# Designing a minibinder against an RNA 2',3'-cyclic phosphodiesterase

The target is an RNA 2',3'-cyclic phosphodiesterase from a Gemmatimonadota bacterium. Its binding site spans several strands and neighboring loops, mixing aromatic side chains with many charged ones.

Target sequence: MRIFVAVNFPARLRQKIARLSRPLQEAGVPGRWTEVDHVHLTLKFIGEVPLERVDPIAAALEEVAGSFRPFEMKFGPIGAFPSPRRPRVVWLGVEPTPELRFIKDDLERRLAELGIAREERPYQPHVTLGKAPRAAEAGEFRRLEEVARSLRVPDVYRVTHLDLMKSQLGAEGAVHTRLVAARMGPRG

The starting binder is a helical protein of 85 residues: MIEELVKLIEKMLGRKLTEEQLRKLRKNISEKKSPGQIFASIFENSEDYENAKKKIKNEDFAEALFNILEDLGIDDPDDFSFLFQ

Here is the predicted structure of the unmutated complex.
């Protein structure tokens, strides 16, 4: 079973974020844009695990979530990797906060106790907006940076849950299913 | 295709992978692990990450790496893109 830990958004916010691709598309920026149902913030990709490992991982996530209070999340500018001129991925930034860093650190520590490899790099939170098609030429992205600079998500989102997600490849692409919605709270 | 990925990783690190690292790499690819998990199993220190970060800023190198990962079915470029920013 292929699993990951994420922050999910309410339908209106997911839709607003997914719609950021429309001005890019209208400007001729090619992309395989993220569908609304796949708009999320990834906290940790765990990958393929045996079914018997899922319950211990879910329990660890519930302990992490219960150890932290709900917090406010804000969005940043749109970026592109490795560059706006020749992107592979286009993303919406999420403001880094102490809460996200502490949650990520605790999650990494508890999952390491279960034998899941740590990610030792600083966490840079973001939401994927799309991927460049392999066949696209650099000149097709010439307006990406200009158009992206004017796009904003001013919303402030109060995070109340950390979710354990399952990812399955279906005939029409990946399908995400929530396995656990771990409630945040000061006392668990 | 795995041999091609090995060569790109060795260019990123400026060193050869050990047999143990090659075994971990093959296992993680077969299990469809994320790029972050694959590199965490191979990278030994902060210098490895800094060397990779410098190399991935080259757009031609990044494209080659992304293409081979995609061909191997490693389909989480978000994780990868932020490892090196």
């Amino acid at each position: 079973m292929r699993i990951f830990v994420a922050v999910n958004f309410p339908a209106r916010l997911r839709q607003k974020i997914a719609r950021l691709s429309r001005p890019l598309q209208e400007a001729g920026v090619p992309g395989r844009w993220t569908e609304v149902d796949h708009v999320h913030l990834t906290l940790k990709f765990i990958g393929e695990v045996p079914l018997e490992r899922v319950d211990p991982i879910a329990a660890a996530l519930e302990e992490v979530a219960g150890s932290f209070r709900p917090f406010e999340m804000k969005f940043g500018p749109i970026g592109a990797f490795p560059s706006p001129r020749r992107p592979r991925v286009v993303w919406l930034g999420v403001e880094p906060t102490p809460e996200l860093r502490f949650i990520k650190d605790d999650l990494e520590r508890r999952l390491a106790e279960l034998g899941i490899a740590r990610e030792e790099r600083p966490y840079q939170p973001h939401v994927t907006l799309g991927k460049a098609p392999r066949a696209a030429e650099a000149g097709e992205f010439r307006r990406l940076e200009e158009v992206a600079r004017s796009l904003r998500v001013p919303d402030v989102y109060r995070v109340t849950h950390l979710d354990l997600m399952k990812s399955q490849l279906g005939a029409e692409g990946a399908v995400h299913t929530r396995l656990v919605a771990a409630r945040m709270g000061p006392r668990g | 295709m795995i041999e091609e990925l090995v060569k790109l990783i060795e260019k990123m690190l400026g060193r050869k992978l050990t047999e143990e690292q090659l075994r971990k790499l093959r296992k993680n690819i077969s299990e469809k692990k994320s790029p972050g998990q694959i590199f965490a199993s191979i990278f030994e220190n902060s210098e490895d990450y800094e060397n990779a970060k410098k190399k991935i800023k080259n757009e031609d190198f990044a494209e080659a790496l992304f293409n081979i990962l995609e061909d191997l079915g490693i389909d989480d470029p978000d994780d990868f893109s932020f490892l090196f920013q």

All complexes described here are computer models, and all outcomes are predictions rather than measurements. Each trial mutates the template, meaning the best binder so far, and is judged against it.

## Trial 1: Lys32 to Gly

Changing loop residue Lys32 to Gly sharply decreases predicted affinity. The lysine only grazes target Arg2, and the variant cannot be placed reliably on the target. Glycine may loosen the loop in this template, but the contacts do not explain so large a loss.

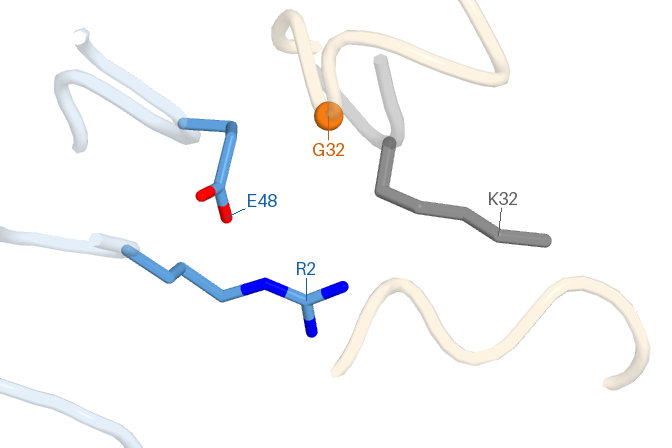
Lys32 to Gly near target Arg2 and Glu48, with the old side chain gray, the new one orange and target residues blue. Here and below, any dashes link polar atoms that lie close in one sampled model; only those that persist from model to model count as bonds in the text.

## Trial 2: Gln37 to Asn

Mutating Gln37 to Asn in helix 3 is expected to reduce affinity. The glutamine hydrogen-bonds to the backbone of target Phe45 and Ile46, whereas the variant's position is uncertain. Asparagine, one carbon shorter, may be unable to reach that backbone from the starting arrangement.

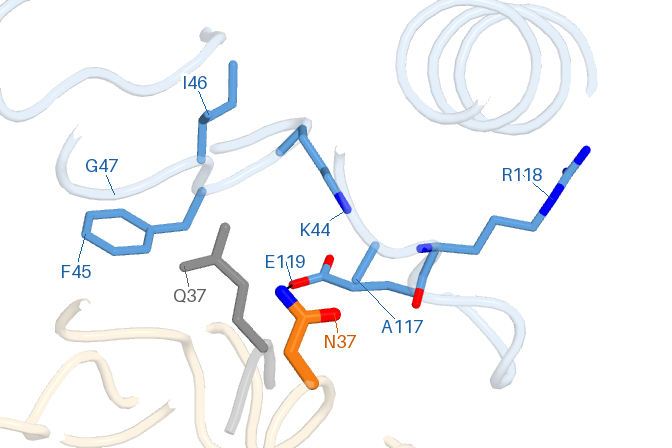
Gln37 to Asn near target Phe45, Ile46 and Ala117.

## Trial 3: Glu70 to Ala, Pro77 to Asp, Phe80 to Tyr

With Glu70 to Ala, Pro77 to Asp and Phe80 to Tyr, predicted affinity decreases steeply. In the template, Glu70 in helix 5 forms salt bridges with target Arg32 and Arg88. In helix 6, Pro77 rests on target Val89 and Lys131, while Phe80 has no lasting contact. Losing both a charge pair and nonpolar packing could be costly, but the variant yields no dependable complex, and the three effects cannot be separated.

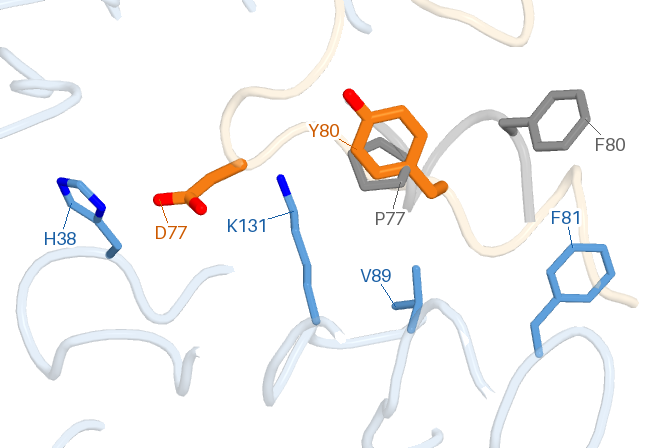
Pro77 to Asp and Phe80 to Tyr, overlaid on the template's pose, near target Phe81, Val89 and Lys131.

## Trial 4: Glu63 to His

Predicted affinity increases when Glu63 in helix 5 changes to His. The glutamate's salt bridge with target Arg86 gives way to packing against Arg86 and Arg88, a hydrogen bond to the Arg86 backbone, and another from the binder backbone to Arg88. Binder Asp75 also gains a salt bridge with target Lys131. A close fit with directed hydrogen bonds apparently suits this loop better than charge pairing alone. The variant becomes the template.

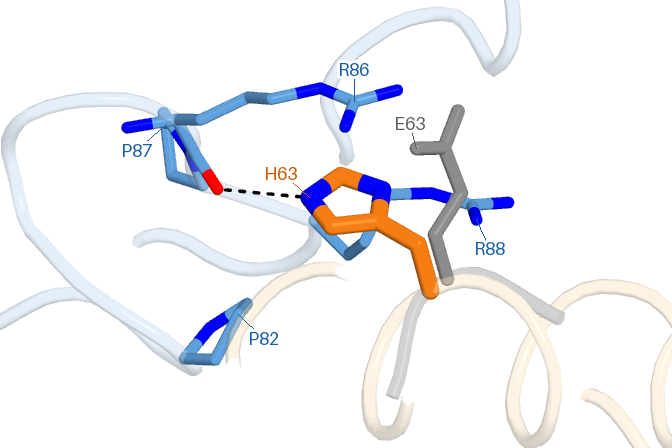
Glu63 to His beside target Pro82, Arg86 and Arg88.

## Trial 5: Glu31 to Gly, Gln37 to Met, Pro77 to Ala

Combining Glu31 to Gly, Gln37 to Met and Pro77 to Ala leaves predicted affinity about the same. Gly31 makes a backbone hydrogen bond with target Glu48. Met37 lies against target Ala117 and Glu119, replacing a glutamine that now only skims the surface. Ala77, however, gives up the proline's packing on target Val89, Thr128 and Lys131. Gains and losses may cancel, and the template stays.

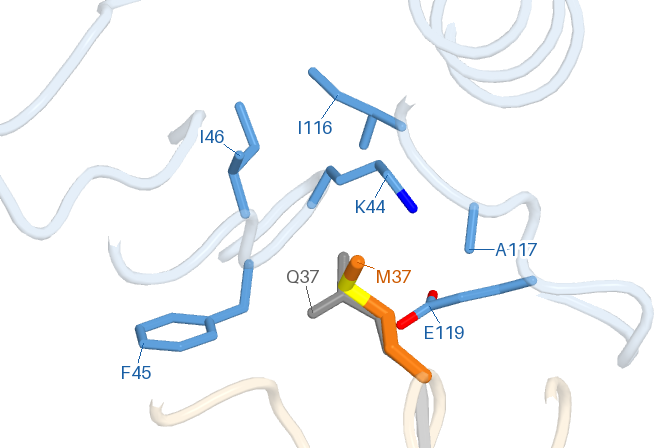
Gln37 to Met near target Ile46, Ala117 and Glu119.

## Trial 6: Glu59 to Gly, Glu70 to Gln, Leu83 to Phe

Together, Glu59 to Gly, Glu70 to Gln and Leu83 to Phe are expected to reduce affinity. Gly59 in helix 5 loses a hydrogen bond to target Ser83 and a salt bridge with Arg85. Neutral Gln70 cannot keep the salt bridges with target Arg88, Lys131 and Arg134. Phe83 adds aromatic packing on target Phe81, seemingly too little to offset the loss of two acids.

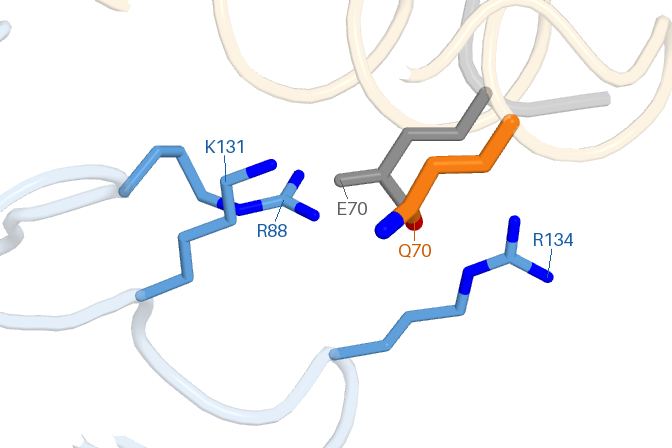
Glu70 to Gln facing target Arg88, Lys131 and Arg134.

## Trial 7: Glu70 to Arg

The single mutation Glu70 to Arg greatly decreases predicted affinity. Three salt bridges disappear, and a positive charge now sits close to target Arg88 and Arg134. Nearby, binder Asn67 loses its hydrogen bonds to Arg134. Repulsion probably compounds the loss of attraction, consistent with the poorer predictions for the variants carrying Ala70 and Gln70.

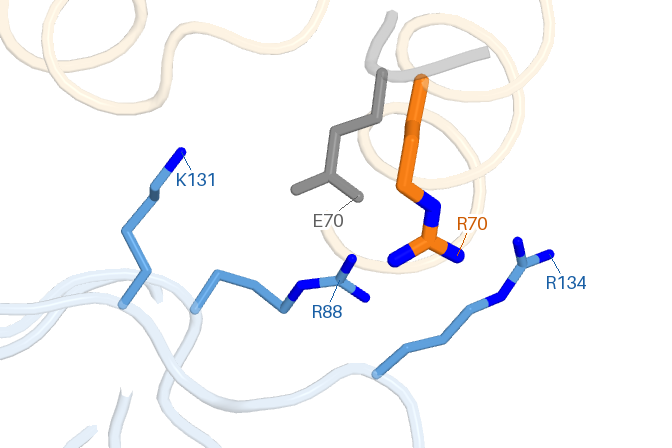
Glu70 to Arg facing target Arg88, Lys131 and Arg134.

## Trial 8: Gly36 to Ala, Lys53 to Phe, Phe66 to Ile

The mutations Gly36 to Ala, Lys53 to Phe and Phe66 to Ile are expected to enhance affinity. Ala36 in helix 3 brings a methyl group against target Glu119. In helix 4, Phe53 packs on target Arg121, where the lysine had no lasting contact; an aromatic ring is a good partner for arginine's flat tip. Ile66 in helix 5 retains target Phe81 and Arg88 but releases Val89. Their separate contributions are unknown, and all three enter the template.

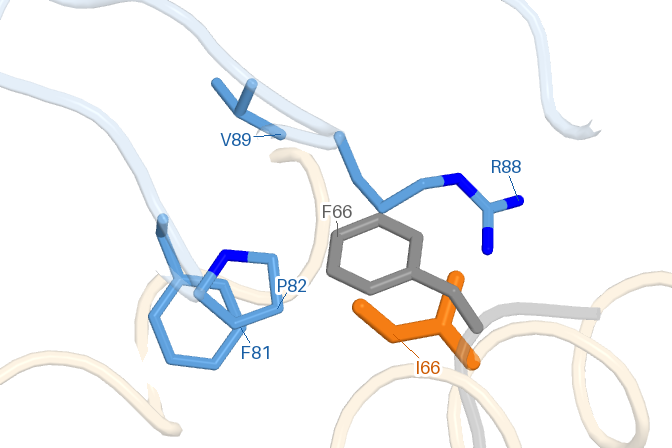
Phe66 to Ile among target Phe81, Pro82, Arg88 and Val89.

## Trial 9: Ser81 to Met

Changing Ser81 to Met in helix 6 has little effect on predicted affinity. The serine hardly reaches target His126, while methionine packs on both His126 and Trp91. Meanwhile, binder Pro77 and Asp79 lose some packing, so the added bulk may simply rearrange contacts. Ser81 is retained.

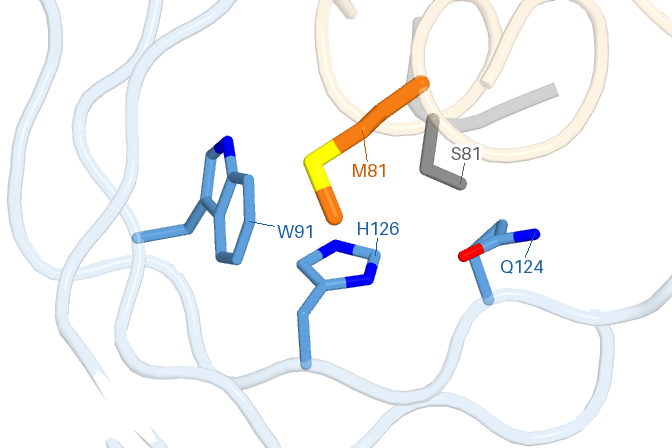
Ser81 to Met near target Trp91, Gln124 and His126.

## Trial 10: Tyr49 to Trp, Glu59 to Gly, Asn67 to Ser

Predicted affinity decreases with Tyr49 to Trp, Glu59 to Gly and Asn67 to Ser. Trp49 in helix 4 covers the same target residues as tyrosine, Glu120 and Arg121. Gly59 again forfeits target Ser83 and Arg85. Ser67 in helix 5 keeps a hydrogen bond to target Arg88 but loses the one to Arg134. The missing polar contacts are a plausible cause.

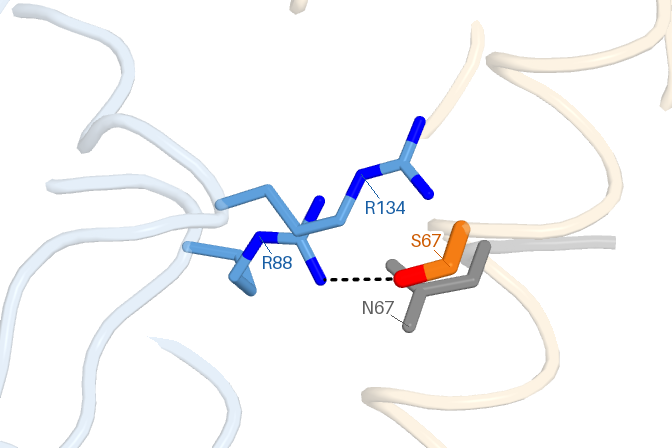
Asn67 to Ser beside target Arg88 and Arg134.

## Trial 11: Ile66 to Thr, Asp71 to Glu, Asp78 to Tyr

A variant carrying Ile66 to Thr, Asp71 to Glu and Asp78 to Tyr is expected to have reduced affinity. Thr66 hydrogen-bonds to target Arg88 but no longer packs on Phe81, while Glu71 preserves a salt bridge with Arg134. In helix 6, Tyr78 exchanges a hydrogen bond to target Thr42 for contacts with His38, His40, Thr128 and His176. This broader reach may not repay the lost contacts with Phe81 and Thr42.

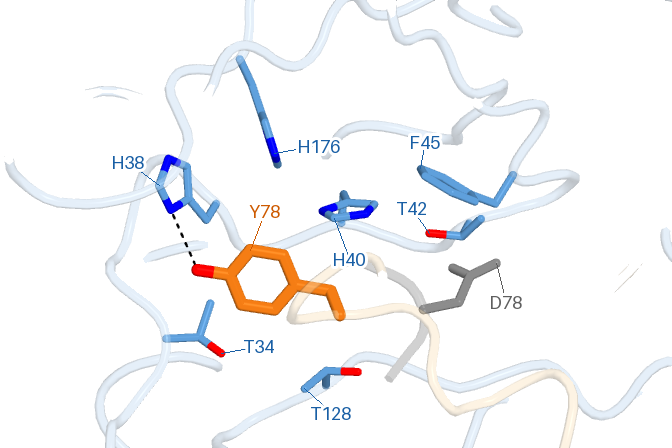
Asp78 to Tyr among target His38, His40, Thr42, Thr128 and His176.

## Trial 12: Ala40 to Gln, Glu59 to Ile, Ile66 to Glu

Introducing Ala40 to Gln, Glu59 to Ile and Ile66 to Glu causes a large decrease in predicted affinity. Position 40 in helix 3 stays peripheral, and Ile59 loses target Ser83 and Arg85. Glu66 forms salt bridges with target Arg88 and Lys131 but abandons Phe81, and the whole binder shifts. As with Thr66, polar bonds appear to be a poor substitute for hydrophobic packing here, though the loss of Glu59 may also matter.

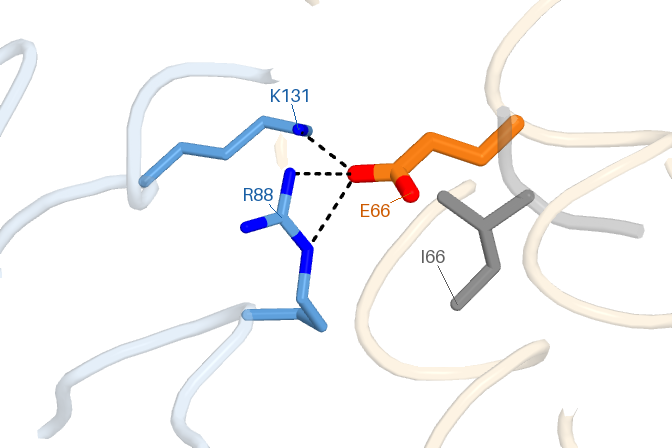
Ile66 to Glu near target Arg88 and Lys131, with the old binder overlaid on the new pose.

## Trial 13: Val6 to Ala, Asn67 to Asp, Phe80 to Tyr

With Val6 to Ala, Asn67 to Asp and Phe80 to Tyr, predicted affinity increases. Position 6 in helix 1 makes no sustained contact, and Tyr80 only brushes target Val89 and Lys131. Asp67 turns hydrogen bonds with target Arg88 and Arg134 into salt bridges, adding charge with almost no change in shape. This is the likeliest source of the gain, although it is not tested alone. All three are carried forward.

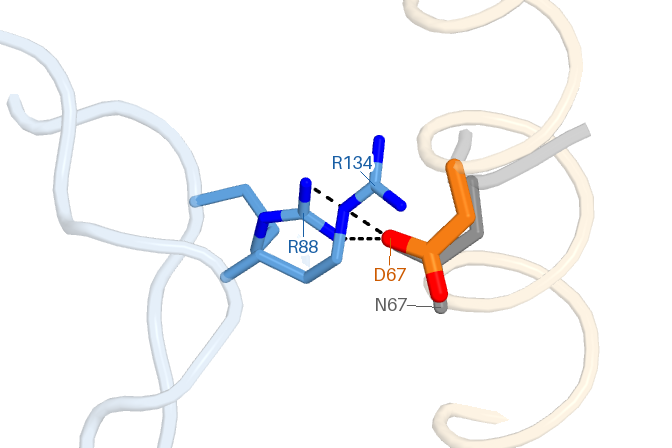
Asn67 to Asp beside target Arg88 and Arg134.

## Trial 14: Phe53 to Leu, Asp79 to Asn, Phe84 to Tyr

The combination of Phe53 to Leu, Asp79 to Asn and Phe84 to Tyr is expected to reduce affinity. Leu53 still meets target Arg121, but without a ring. Asn79 in helix 6 stays on target Phe45 and loses a salt bridge with Arg2. Loop residue Tyr84 keeps the phenylalanine's neighbors, target Phe81, Val89, Trp91 and His126, while bringing a hydroxyl into largely nonpolar surroundings. The contacts do not single out a cause.

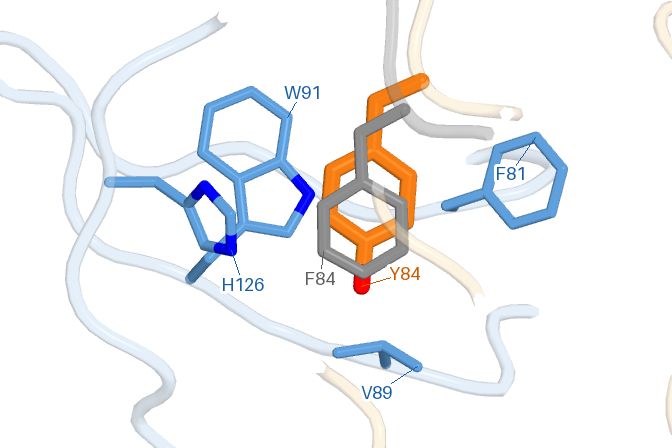
Phe84 to Tyr among target Phe81, Val89, Trp91 and His126.

## Trial 15: Pro35 to Val, Gln37 to Thr, Asp79 to Asn

Mutating Pro35 to Val, Gln37 to Thr and Asp79 to Asn increases predicted affinity. Val35 in helix 3 has no regular target partner, Thr37 draws back from target Ala117, and Asn79 again loses Arg2. Elsewhere, binder Ala36, Ile66 and Asp76 gain packing on target Glu119, Pro82 and Phe45, respectively, although some other contacts lapse. The benefit may be an indirect one of better seating. This variant becomes the template, and its result suggests that Asn79 alone does not account for trial 14.

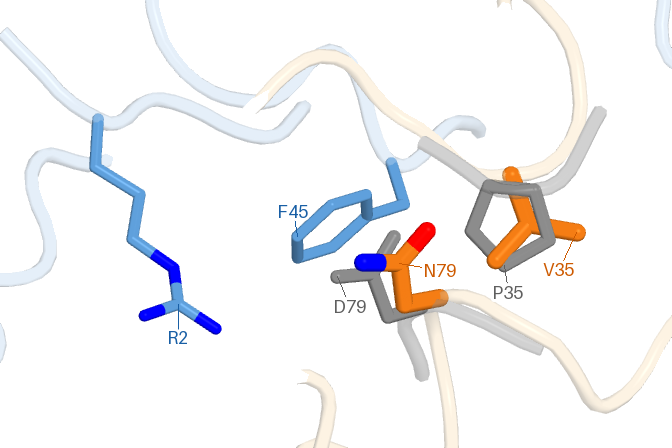
Asp79 to Asn and Pro35 to Val, shown with target Arg2 and Phe45.

## Trial 16: Lys32 to Gly, His63 to Asn, Asn79 to Asp

Predicted affinity is essentially unchanged by Lys32 to Gly, His63 to Asn and Asn79 to Asp. Gly32 forms a backbone hydrogen bond with target Glu48, so its penalty in trial 1 seems to depend on context. Asn63 keeps its hydrogen bonds to target Arg88 but loses Pro82 and Arg86. Asp79 rests on target Phe45, as the asparagine does. The template is kept.

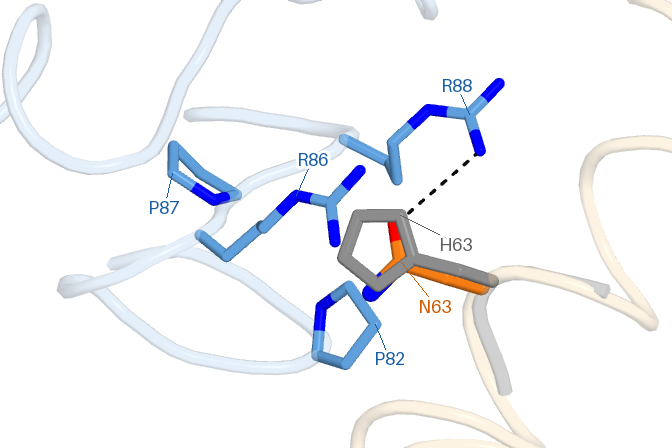
His63 to Asn beside target Pro82, Arg86 and Arg88.

## The resulting design

The best binder comes from trial 15 and combines the mutations of trials 4, 8, 13 and 15. Its interface is modeled with confidence, and its predicted affinity is far above that of the starting design.

Final sequence: MIEELAKLIEKMLGRKLTEEQLRKLRKNISEKKSVATIFASIFENSEDYENAFKKIKNEDFAHALIDILEDLGIDDPDNYSFLFQ

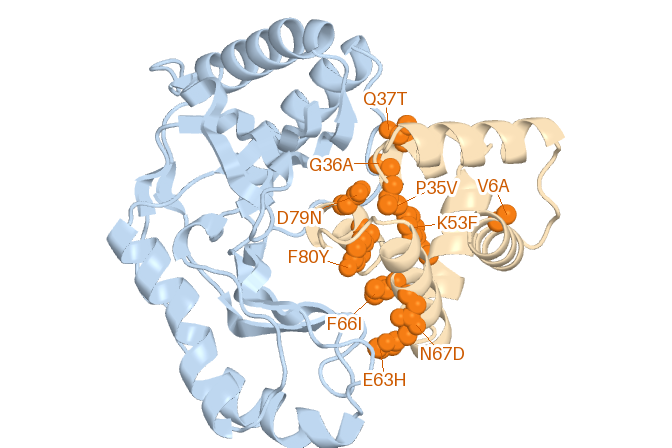
The final complex, with the target pale blue, the binder pale orange and side chains that differ from the start as orange spheres.

## What this target wants from a binder

The predictions favor an acidic face on binder helix 5. Asp67, Glu70 and Asp71 meet the target's basic cluster of Arg88, Lys131 and Arg134, while Glu59 engages target Ser83 and Arg85. Every variant lacking Glu59 or Glu70 fares worse, though only position 70 is tested alone.

Not every position on this helix calls for an acid. At binder position 63, histidine is favored over glutamate, and asparagine appears tolerable. Position 66 seems to need a hydrophobic side chain against target Phe81. Beyond the helix, the favored design places Phe53 on target Arg121, Ala36 on Glu119, Pro77 on Val89 and Lys131, and Phe84 on Phe81, while Asp78 hydrogen-bonds to His40 and Thr42.

The models argue most clearly against a positive charge at binder position 70, and less directly against polar residues at 66 or removing the acid at 59. Extra bulk, as at binder positions 78 and 81, can add contacts without raising predicted affinity.